# Shaping a minibinder for a lipid transfer protein

The target is the phosphatidylglycerol/phosphatidylinositol transfer protein of Anaeramoeba flamelloides. Its site is a largely hydrophobic surface made of strands and neighbouring loops.

Target sequence: MLKLLIVLLLVSTIYCKSWELCSSSEKDILTVKTVSIVPEPIQKGKNVTITFDGTLSEAIKDPANIHLEVYMSGIKIFTKDMDMCTAQNDVPCPISAGEHKLSQSFEVPAFVPTGEFTGKIVATNYDKKEVICIKFDEKIQG

Starting minibinder, 70 residues long: SEEEIKMLKAGIKTRKIMIKKVLRAIERIENEPKAKGESDDYSEEEMRLRILLVQLAAELAALQLQLALQ

Computed backbone of the complex, before any changes:
């Protein structure tokens, strides 16, 4: 039992989350239960998929935006804006209030160096109200 | 030694010049007019320049640290 508990604790520290909510997140439309990032570590030249499991307090309506910023050593190296309502092709707006598992994929260019990257993902609704804001610290390998 | 210091100072000067050139290149890209509806996403060219800037900044910092330790 003690050895199993030690292994579970070690596994928990290995899975220490690489993301946190932004300071603005107290009134966010999406209350997040879990965030998954697949694959970890992120692989250059391949897609990374981010899945949010949580509860929407109100519907997401067109036009809605996803904004991504990525930094390396404090320098912004990438920015991208995406239409949230068309980003998944299979998730038409309006997305009703309630429980949802929402996914977004991003392509990682093959020319990026390996290393540690930080960034921010901000989703906003049609009325510019914040849906979710997370900061992340991820490794890219290849 | 005085030769090591001279080489470090030359390397620092070179990296500062290269950084200025990269910053000007980024500025030119960002100052290009965008068609209505065109996104503000970074192009591959701008992304490559910004990655080079990271590499040059790291090299400059390393040289400055080496000089400070002399």
């Amino acid at each position: 039992m003690l050895k199993l508990l030690i292994v579970l604790l070690l596994v928990s520290t290995i899975y220490c989350k690489s993301w946190e909510l932004c300071s603005s997140s107290e009134k966010d439309i999406l209350t997040v239960k879990t965030v998954s990032i697949v694959p970890e570590p992120i692989q250059k030249g391949k897609n990374v998929t981010i899945t949010f499991d949580g509860t929407l307090s109100e519907a997401i309506k067109d036009p809605a935006n996803i904004h991504l910023e990525v930094y390396m050593s404090g320098i912004k190296i990438f920015t991208k804006d995406m239409d949230m309502c068309t980003a998944q092709n299979d998730v038409p707006c309006p997305i009703s209030a309630g429980e949802h598992k929402l996914s977004q994929s991003f392509e990682v260019p093959a020319f990026v160096p390996t290393g540690e990257f930080t960034g921010k993902i901000v989703a906003t609704n049609y009325d510019k109200k914040e849906v979710i804001c997370i900061k992340f610290d991820e490794k890219i390998q290849g | 030694s005085e030769e090591e210091i001279k080489m470090l100072k030359a390397g620092i000067k070179t990296r500062k010049i290269m950084i200025k050139k990269v910053l000007r290149a980024i500025e030119r890209i960002e100052n290009e007019p965008k068609a209505k509806g065109e996104s503000d996403d970074y192009s591959e060219e701008e992304m490559r320049l910004r990655i080079l800037l990271v590499q040059l900044a790291a090299e400059l910092a390393a040289l400055q640290l080496q000089l400070a330790l002399q």

The target's strands contribute Met72 and the stretch from Ile75 to Asp81, while its loops supply Ser73, Pro109, Phe111, Val112 and Pro113. The binder meets this surface with its second helix and the loop just before it. Every structure and binding effect described here is a prediction, and none has been measured.

Each candidate carries one substitution and is compared with the parent, the best design up to that point.

## The second helix against the hydrophobic surface

Problem: Ile51, in the binder's second helix, nestles against the target's Ile77, Phe111, Val112 and Pro113. What does Ile51Leu do?

Solution: Predicted binding is essentially unchanged, and the parent stays. Leucine reaches the same target residues, suggesting that this patch accepts either branching pattern in an aliphatic side chain of this size.

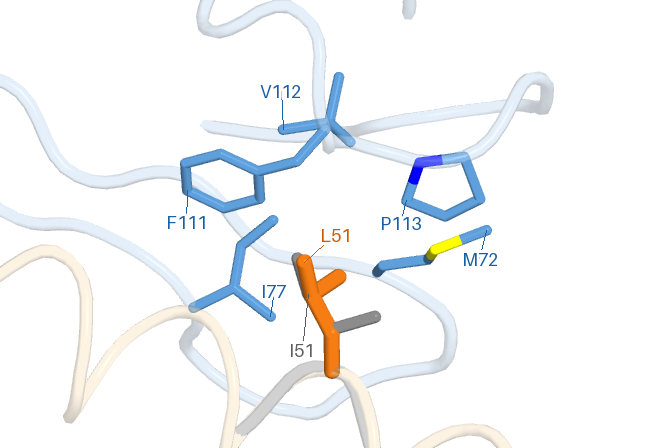
Ile51Leu, with the old side chain in gray, the new one in orange, and the target's Met72, Ile77, Phe111, Val112 and Pro113 in blue. Only one of the repeated predictions is pictured each time, with dashes for its possible hydrogen bonds; the discussion ignores those that don't recur across predictions.

Problem: Leu53, on the same helix, rests against the target's Ile75. How does Leu53Met fare?

Solution: It is a far poorer predicted binder and is dropped. The binder can no longer be placed reliably, so there are no new contacts to interpret. Branched leucine may fit beside Ile75 better than flexible methionine, but that is conjecture.

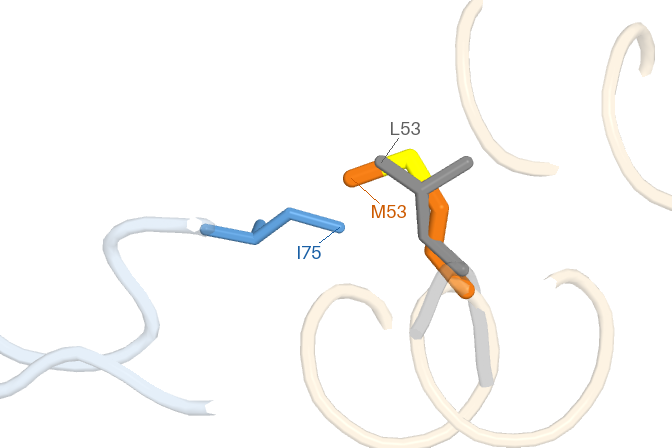
Leu53Met beside the target's Ile75.

Problem: Ile51Tyr puts an aromatic ring where the binder's isoleucine meets the target's Ile77, Phe111, Val112 and Pro113. What follows?

Solution: Predicted binding is much weaker, so Ile51 stays. No dependable arrangement of the complex emerges. Since leucine is tolerated, tyrosine is probably too bulky for this patch, or its hydroxyl too polar.

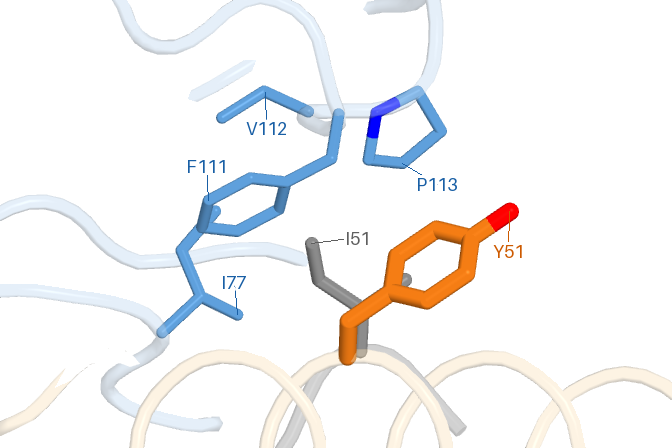
Ile51Tyr with the target's Ile77, Phe111, Val112 and Pro113.

Problem: Ala57 lies farther along the binder's second helix and makes no consistent contact with the target. What comes of Ala57Lys?

Solution: The candidate comes out ahead in the prediction and becomes the parent. Lys57 reaches the target's Ile75. Lysine has a long hydrocarbon stem, which may cover some of this hydrophobic residue while leaving the charged tip in water.

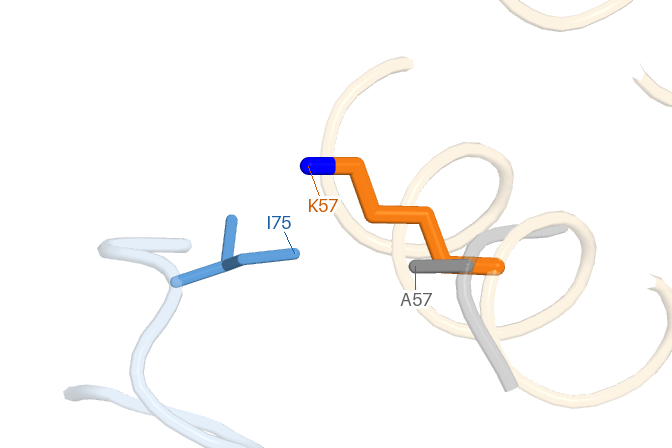
Ala57Lys near the target's Ile75.

Problem: The binder's Arg48, early in the second helix, lies against the target's Phe111. Does Arg48His change anything?

Solution: It is expected to hurt and is not kept. Histidine still touches Phe111, so contact alone does not explain the loss. Being shorter and mostly uncharged, it may lack the reach of arginine or the attraction of a cation for an aromatic ring.

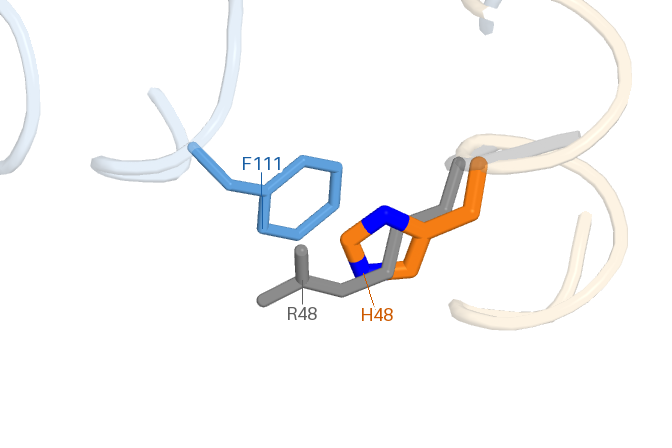
Arg48His next to the target's Phe111.

Problem: The binder's Ala61, a helical turn beyond Lys57, has no lasting contact with the target. What is the effect of Ala61Lys?

Solution: Predicted binding is stronger, and the new parent carries Ala57Lys/Ala61Lys. Lys61 finds no regular partner on the target either, so the contacts leave the gain unexplained. An indirect effect on the helix or its surface is possible.

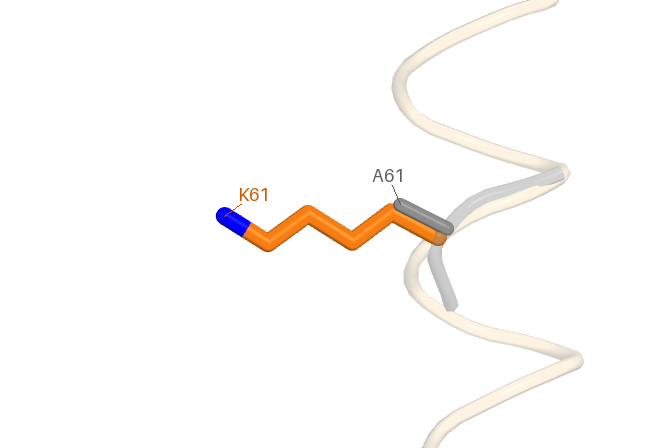
Ala61Lys, with no target residue close enough to be drawn.

## The strand edge and the Phe111 ring

Problem: Arg50, in the binder's second helix, hydrogen-bonds to the backbone of the target's Lys76 and leans on its Ile77. Where does Arg50His land?

Solution: It comes out about level in the prediction, and the parent is retained. His50 keeps the Ile77 contact but loses the hydrogen bond, and the binder's Leu53 parts from the target's Ile75. Neither lost interaction appears essential in this design.

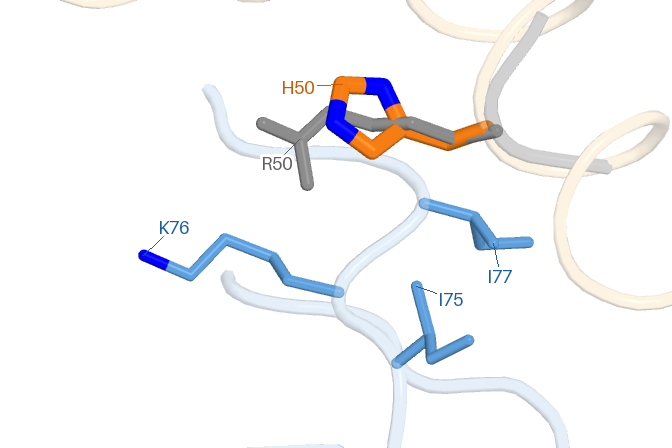
Arg50His with the target's Ile75, Lys76 and Ile77.

Problem: What happens when Arg48Lys replaces the binder arginine that lies against the target's Phe111?

Solution: Predicted binding holds steady, and the parent keeps arginine. Lysine also meets Phe111. Unlike histidine, it shares arginine's long flexible chain and positive charge, which may be what this position needs.

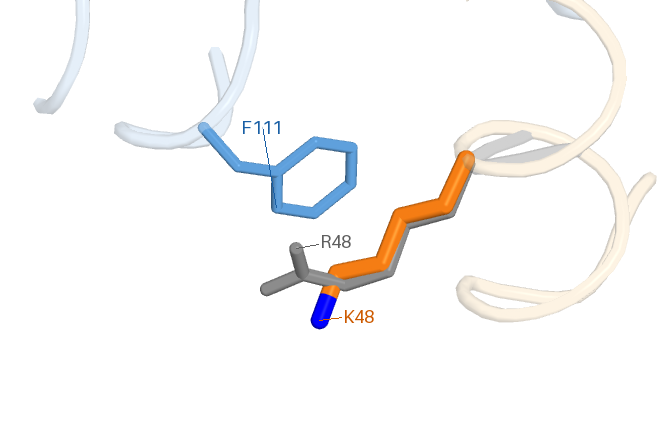
Arg48Lys beside the target's Phe111.

Problem: Tyr42, in the binder's loop, lies across the target's Lys76, Ile77, Phe78 and Thr79, and its backbone hydrogen-bonds to that of Thr79. How does Tyr42Val compare?

Solution: It is a poorer predicted binder and is set aside. Valine preserves the backbone bond and the contacts with Phe78 and Thr79, but no longer reaches Lys76 or Ile77. The binder's Leu53 also loses the target's Ile75. The small side chain probably covers too little of the strand.

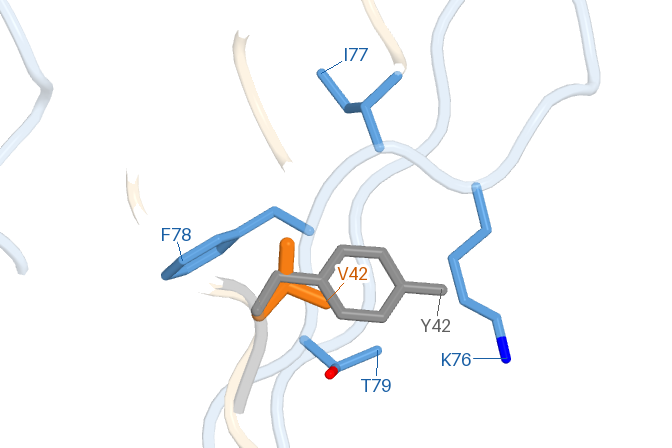
Tyr42Val along the target's Lys76, Ile77, Phe78 and Thr79.

Problem: Arg48Ile offers the target's Phe111 a purely hydrophobic neighbour in place of the binder's arginine. What is the result?

Solution: The candidate comes out behind in the prediction, so Arg48 remains. Isoleucine touches Phe111, as histidine and lysine do. Together these variants suggest that length, positive charge or both matter here more than hydrophobicity.

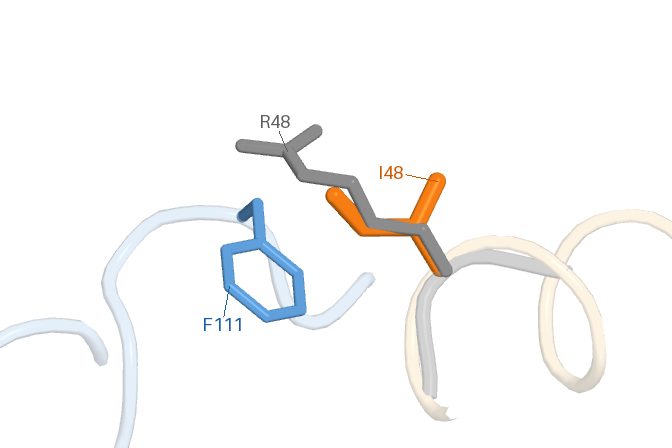
Arg48Ile next to the target's Phe111.

## The first helix and the start of the second

Problem: Pro33 belongs to the binder's first helix and has no regular contact with the target. What does Pro33Lys bring?

Solution: It is expected to help, and the parent now carries Pro33Lys/Ala57Lys/Ala61Lys. Lys33 makes no consistent contact either, so no direct interaction accounts for the gain. Proline restricts the backbone and lacks an amide hydrogen, and replacing it may let the helix and the following loop settle differently.

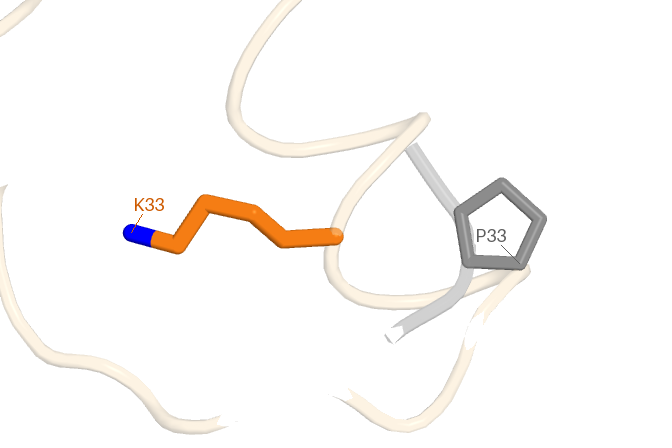
Pro33Lys, with the old binder laid onto the new pose and no target residue near enough to be drawn.

Problem: Glu44, at the start of the binder's second helix, touches the target's Phe111. How does Glu44Met turn out?

Solution: Predicted binding is about the same, and the substitution is not adopted. Methionine meets the target's Phe78 and Pro109 as well as Phe111. The binder's Ile51 regains a contact with the target's Val112 that the parent lacks, while Arg50 loses its hydrogen bond to the target backbone. These shifts may cancel, or each may matter little.

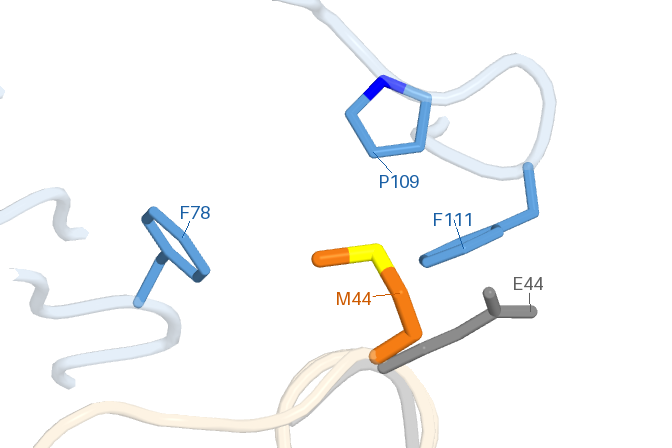
Glu44Met with the target's Phe78, Pro109 and Phe111.

Problem: The parent's Arg50 touches the target's Ile77 and bonds to the backbone of its Lys76. What does Arg50Tyr do?

Solution: It makes no clear difference to predicted binding, and the parent stands. Like histidine, tyrosine keeps the Ile77 contact without the hydrogen bond. Covering Ile77 may be enough at this position.

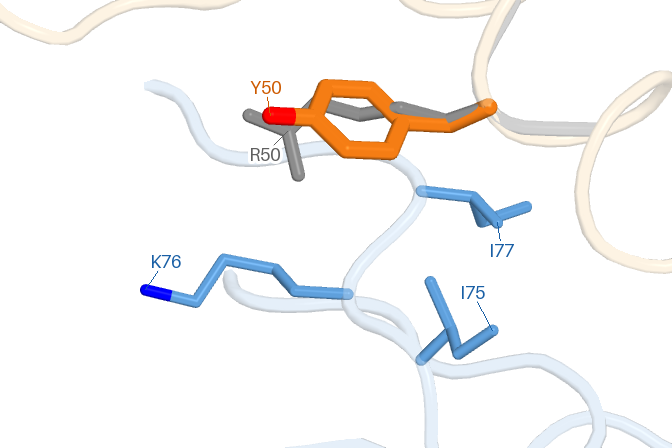
Arg50Tyr near the target's Ile75, Lys76 and Ile77.

Problem: With Lys33 now in the parent, the binder's Arg48 still rests on the target's Phe111. How does Arg48Lys fare in this setting?

Solution: The prediction is again roughly a tie, and arginine stays. Lys48 holds the Phe111 contact, and the binder's Lys57 recovers a contact with the target's Ile75 that is missing in this parent. The repeat supports the idea that either long, positive side chain serves.

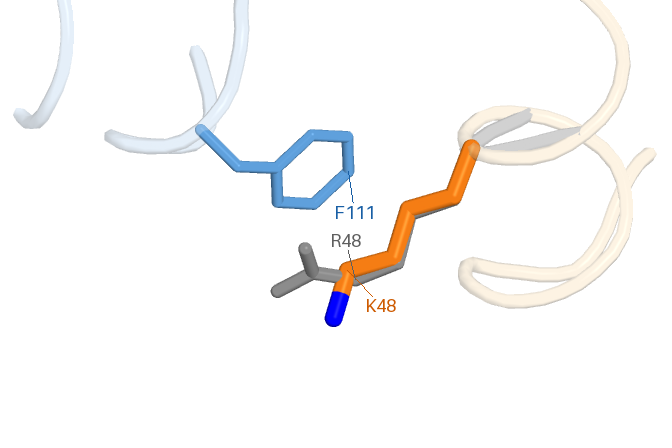
Arg48Lys shown with the target's Phe111.

## The binder's loop and its junction with the helix

Problem: The binder's Tyr42 spans the target strand from Lys76 to Thr79 and pairs with the Thr79 backbone. What comes of Tyr42Leu?

Solution: Predicted binding is far weaker, and the candidate is discarded. Leucine retains the backbone bond and touches Ile77, Phe78 and Thr79, but misses Lys76. The binder's Met47 also loses the target's Ile77. A flat ring probably suits the strand better than a branched chain, though the contacts do not explain why leucine costs more than valine.

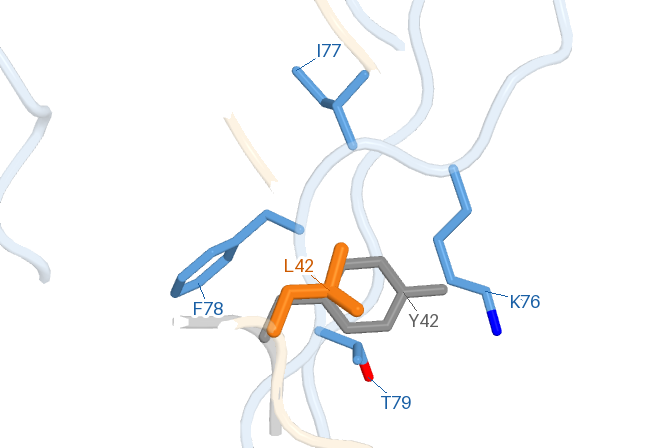
Tyr42Leu along the target's Lys76, Ile77, Phe78 and Thr79.

Problem: Tyr42Phe removes the hydroxyl from the binder ring that lies over the target's Lys76 to Thr79. Does that matter?

Solution: The candidate is a comparable predicted binder, and the parent keeps tyrosine. Phenylalanine reproduces its contacts, including the backbone bond to Thr79. Set beside valine and leucine, this points to the aromatic ring as the useful feature, with the hydroxyl dispensable.

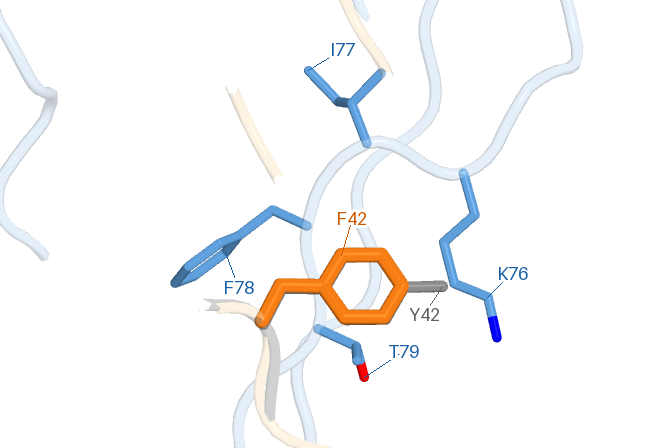
Tyr42Phe with the target's Lys76, Ile77, Phe78 and Thr79.

Problem: Glu44Ala trims the binder glutamate that touches the target's Phe111 to a methyl group. What is the effect?

Solution: Predicted binding hardly moves, and the parent is unchanged. Even alanine touches Phe111. With glutamate, methionine and alanine performing alike, this position seems to depend little on size or charge.

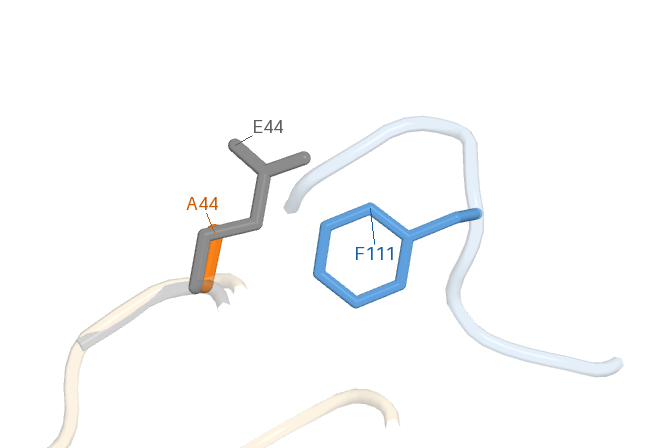
Glu44Ala beside the target's Phe111.

Problem: Asp41, in the binder's loop, sits against the target's Lys80 and hydrogen-bonds to the backbone of its Asp81, close to that residue's negative charge. How does Asp41Tyr fare?

Solution: It comes out far behind in the prediction, and Asp41 stays. Tyrosine only grazes the target's Thr79 and Lys80, the hydrogen bond is gone, and the binder's Met47 separates from the target's Ile77. A small acidic hydrogen-bond acceptor beside Lys80 is probably worth more than any relief from repulsion by Asp81.

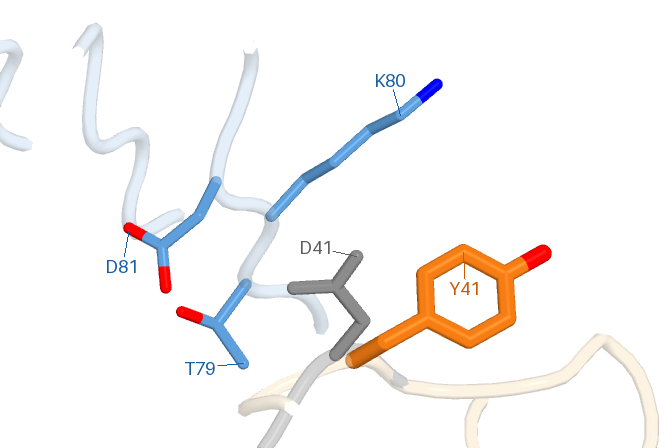
Asp41Tyr with the target's Thr79, Lys80 and Asp81.

## The interface as a whole

The best design is Pro33Lys/Ala57Lys/Ala61Lys. Its predicted binding is much stronger than that of the starting design, and its interface is modelled with confidence.

Final sequence: SEEEIKMLKAGIKTRKIMIKKVLRAIERIENEKKAKGESDDYSEEEMRLRILLVQLKAELKALQLQLALQ

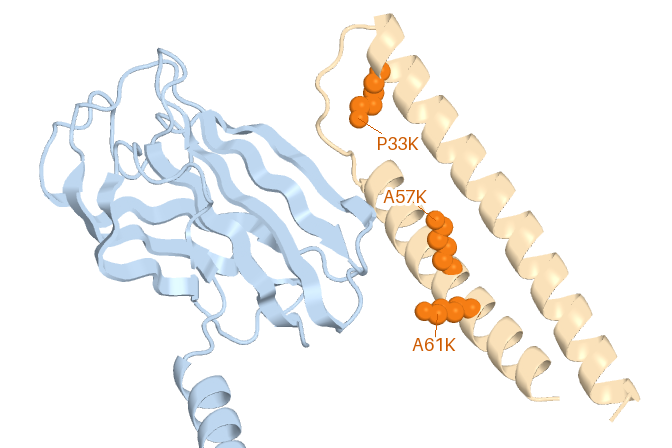
The whole final complex, with the target in pale blue, the binder in pale orange and the side chains that differ from the start as orange spheres.

Along the target's strand, the predictions favor a binder loop with aspartate at position 41 and an aromatic ring, tyrosine or phenylalanine, at position 42. These residues combine hydrogen bonds to the target backbone with coverage of the strand from Lys76 to Lys80.

On the binder's second helix, they favor isoleucine or leucine at position 51, leucine over methionine at 53, and arginine or lysine at 48, facing the target's Phe111. The binder's Met47 lies against the target's Ile77, Phe78, Pro109 and Phe111, and its Val54 against Met72 and Ile75, although neither position is tested by substitution. Binder positions 44 and 50 tolerate every replacement tried.

The predicted gains come from lysines at binder positions 33, 57 and 61, none of which holds a consistent target contact in the final complex. Positions outside the core therefore deserve attention. Net charge alone is a doubtful explanation, since removing the negative charge of the binder's Glu44 brings no predicted gain.

The changes to avoid in the binder, according to the predictions, are tyrosine at 41 or 51, valine or leucine at 42, histidine or isoleucine at 48, and methionine at 53.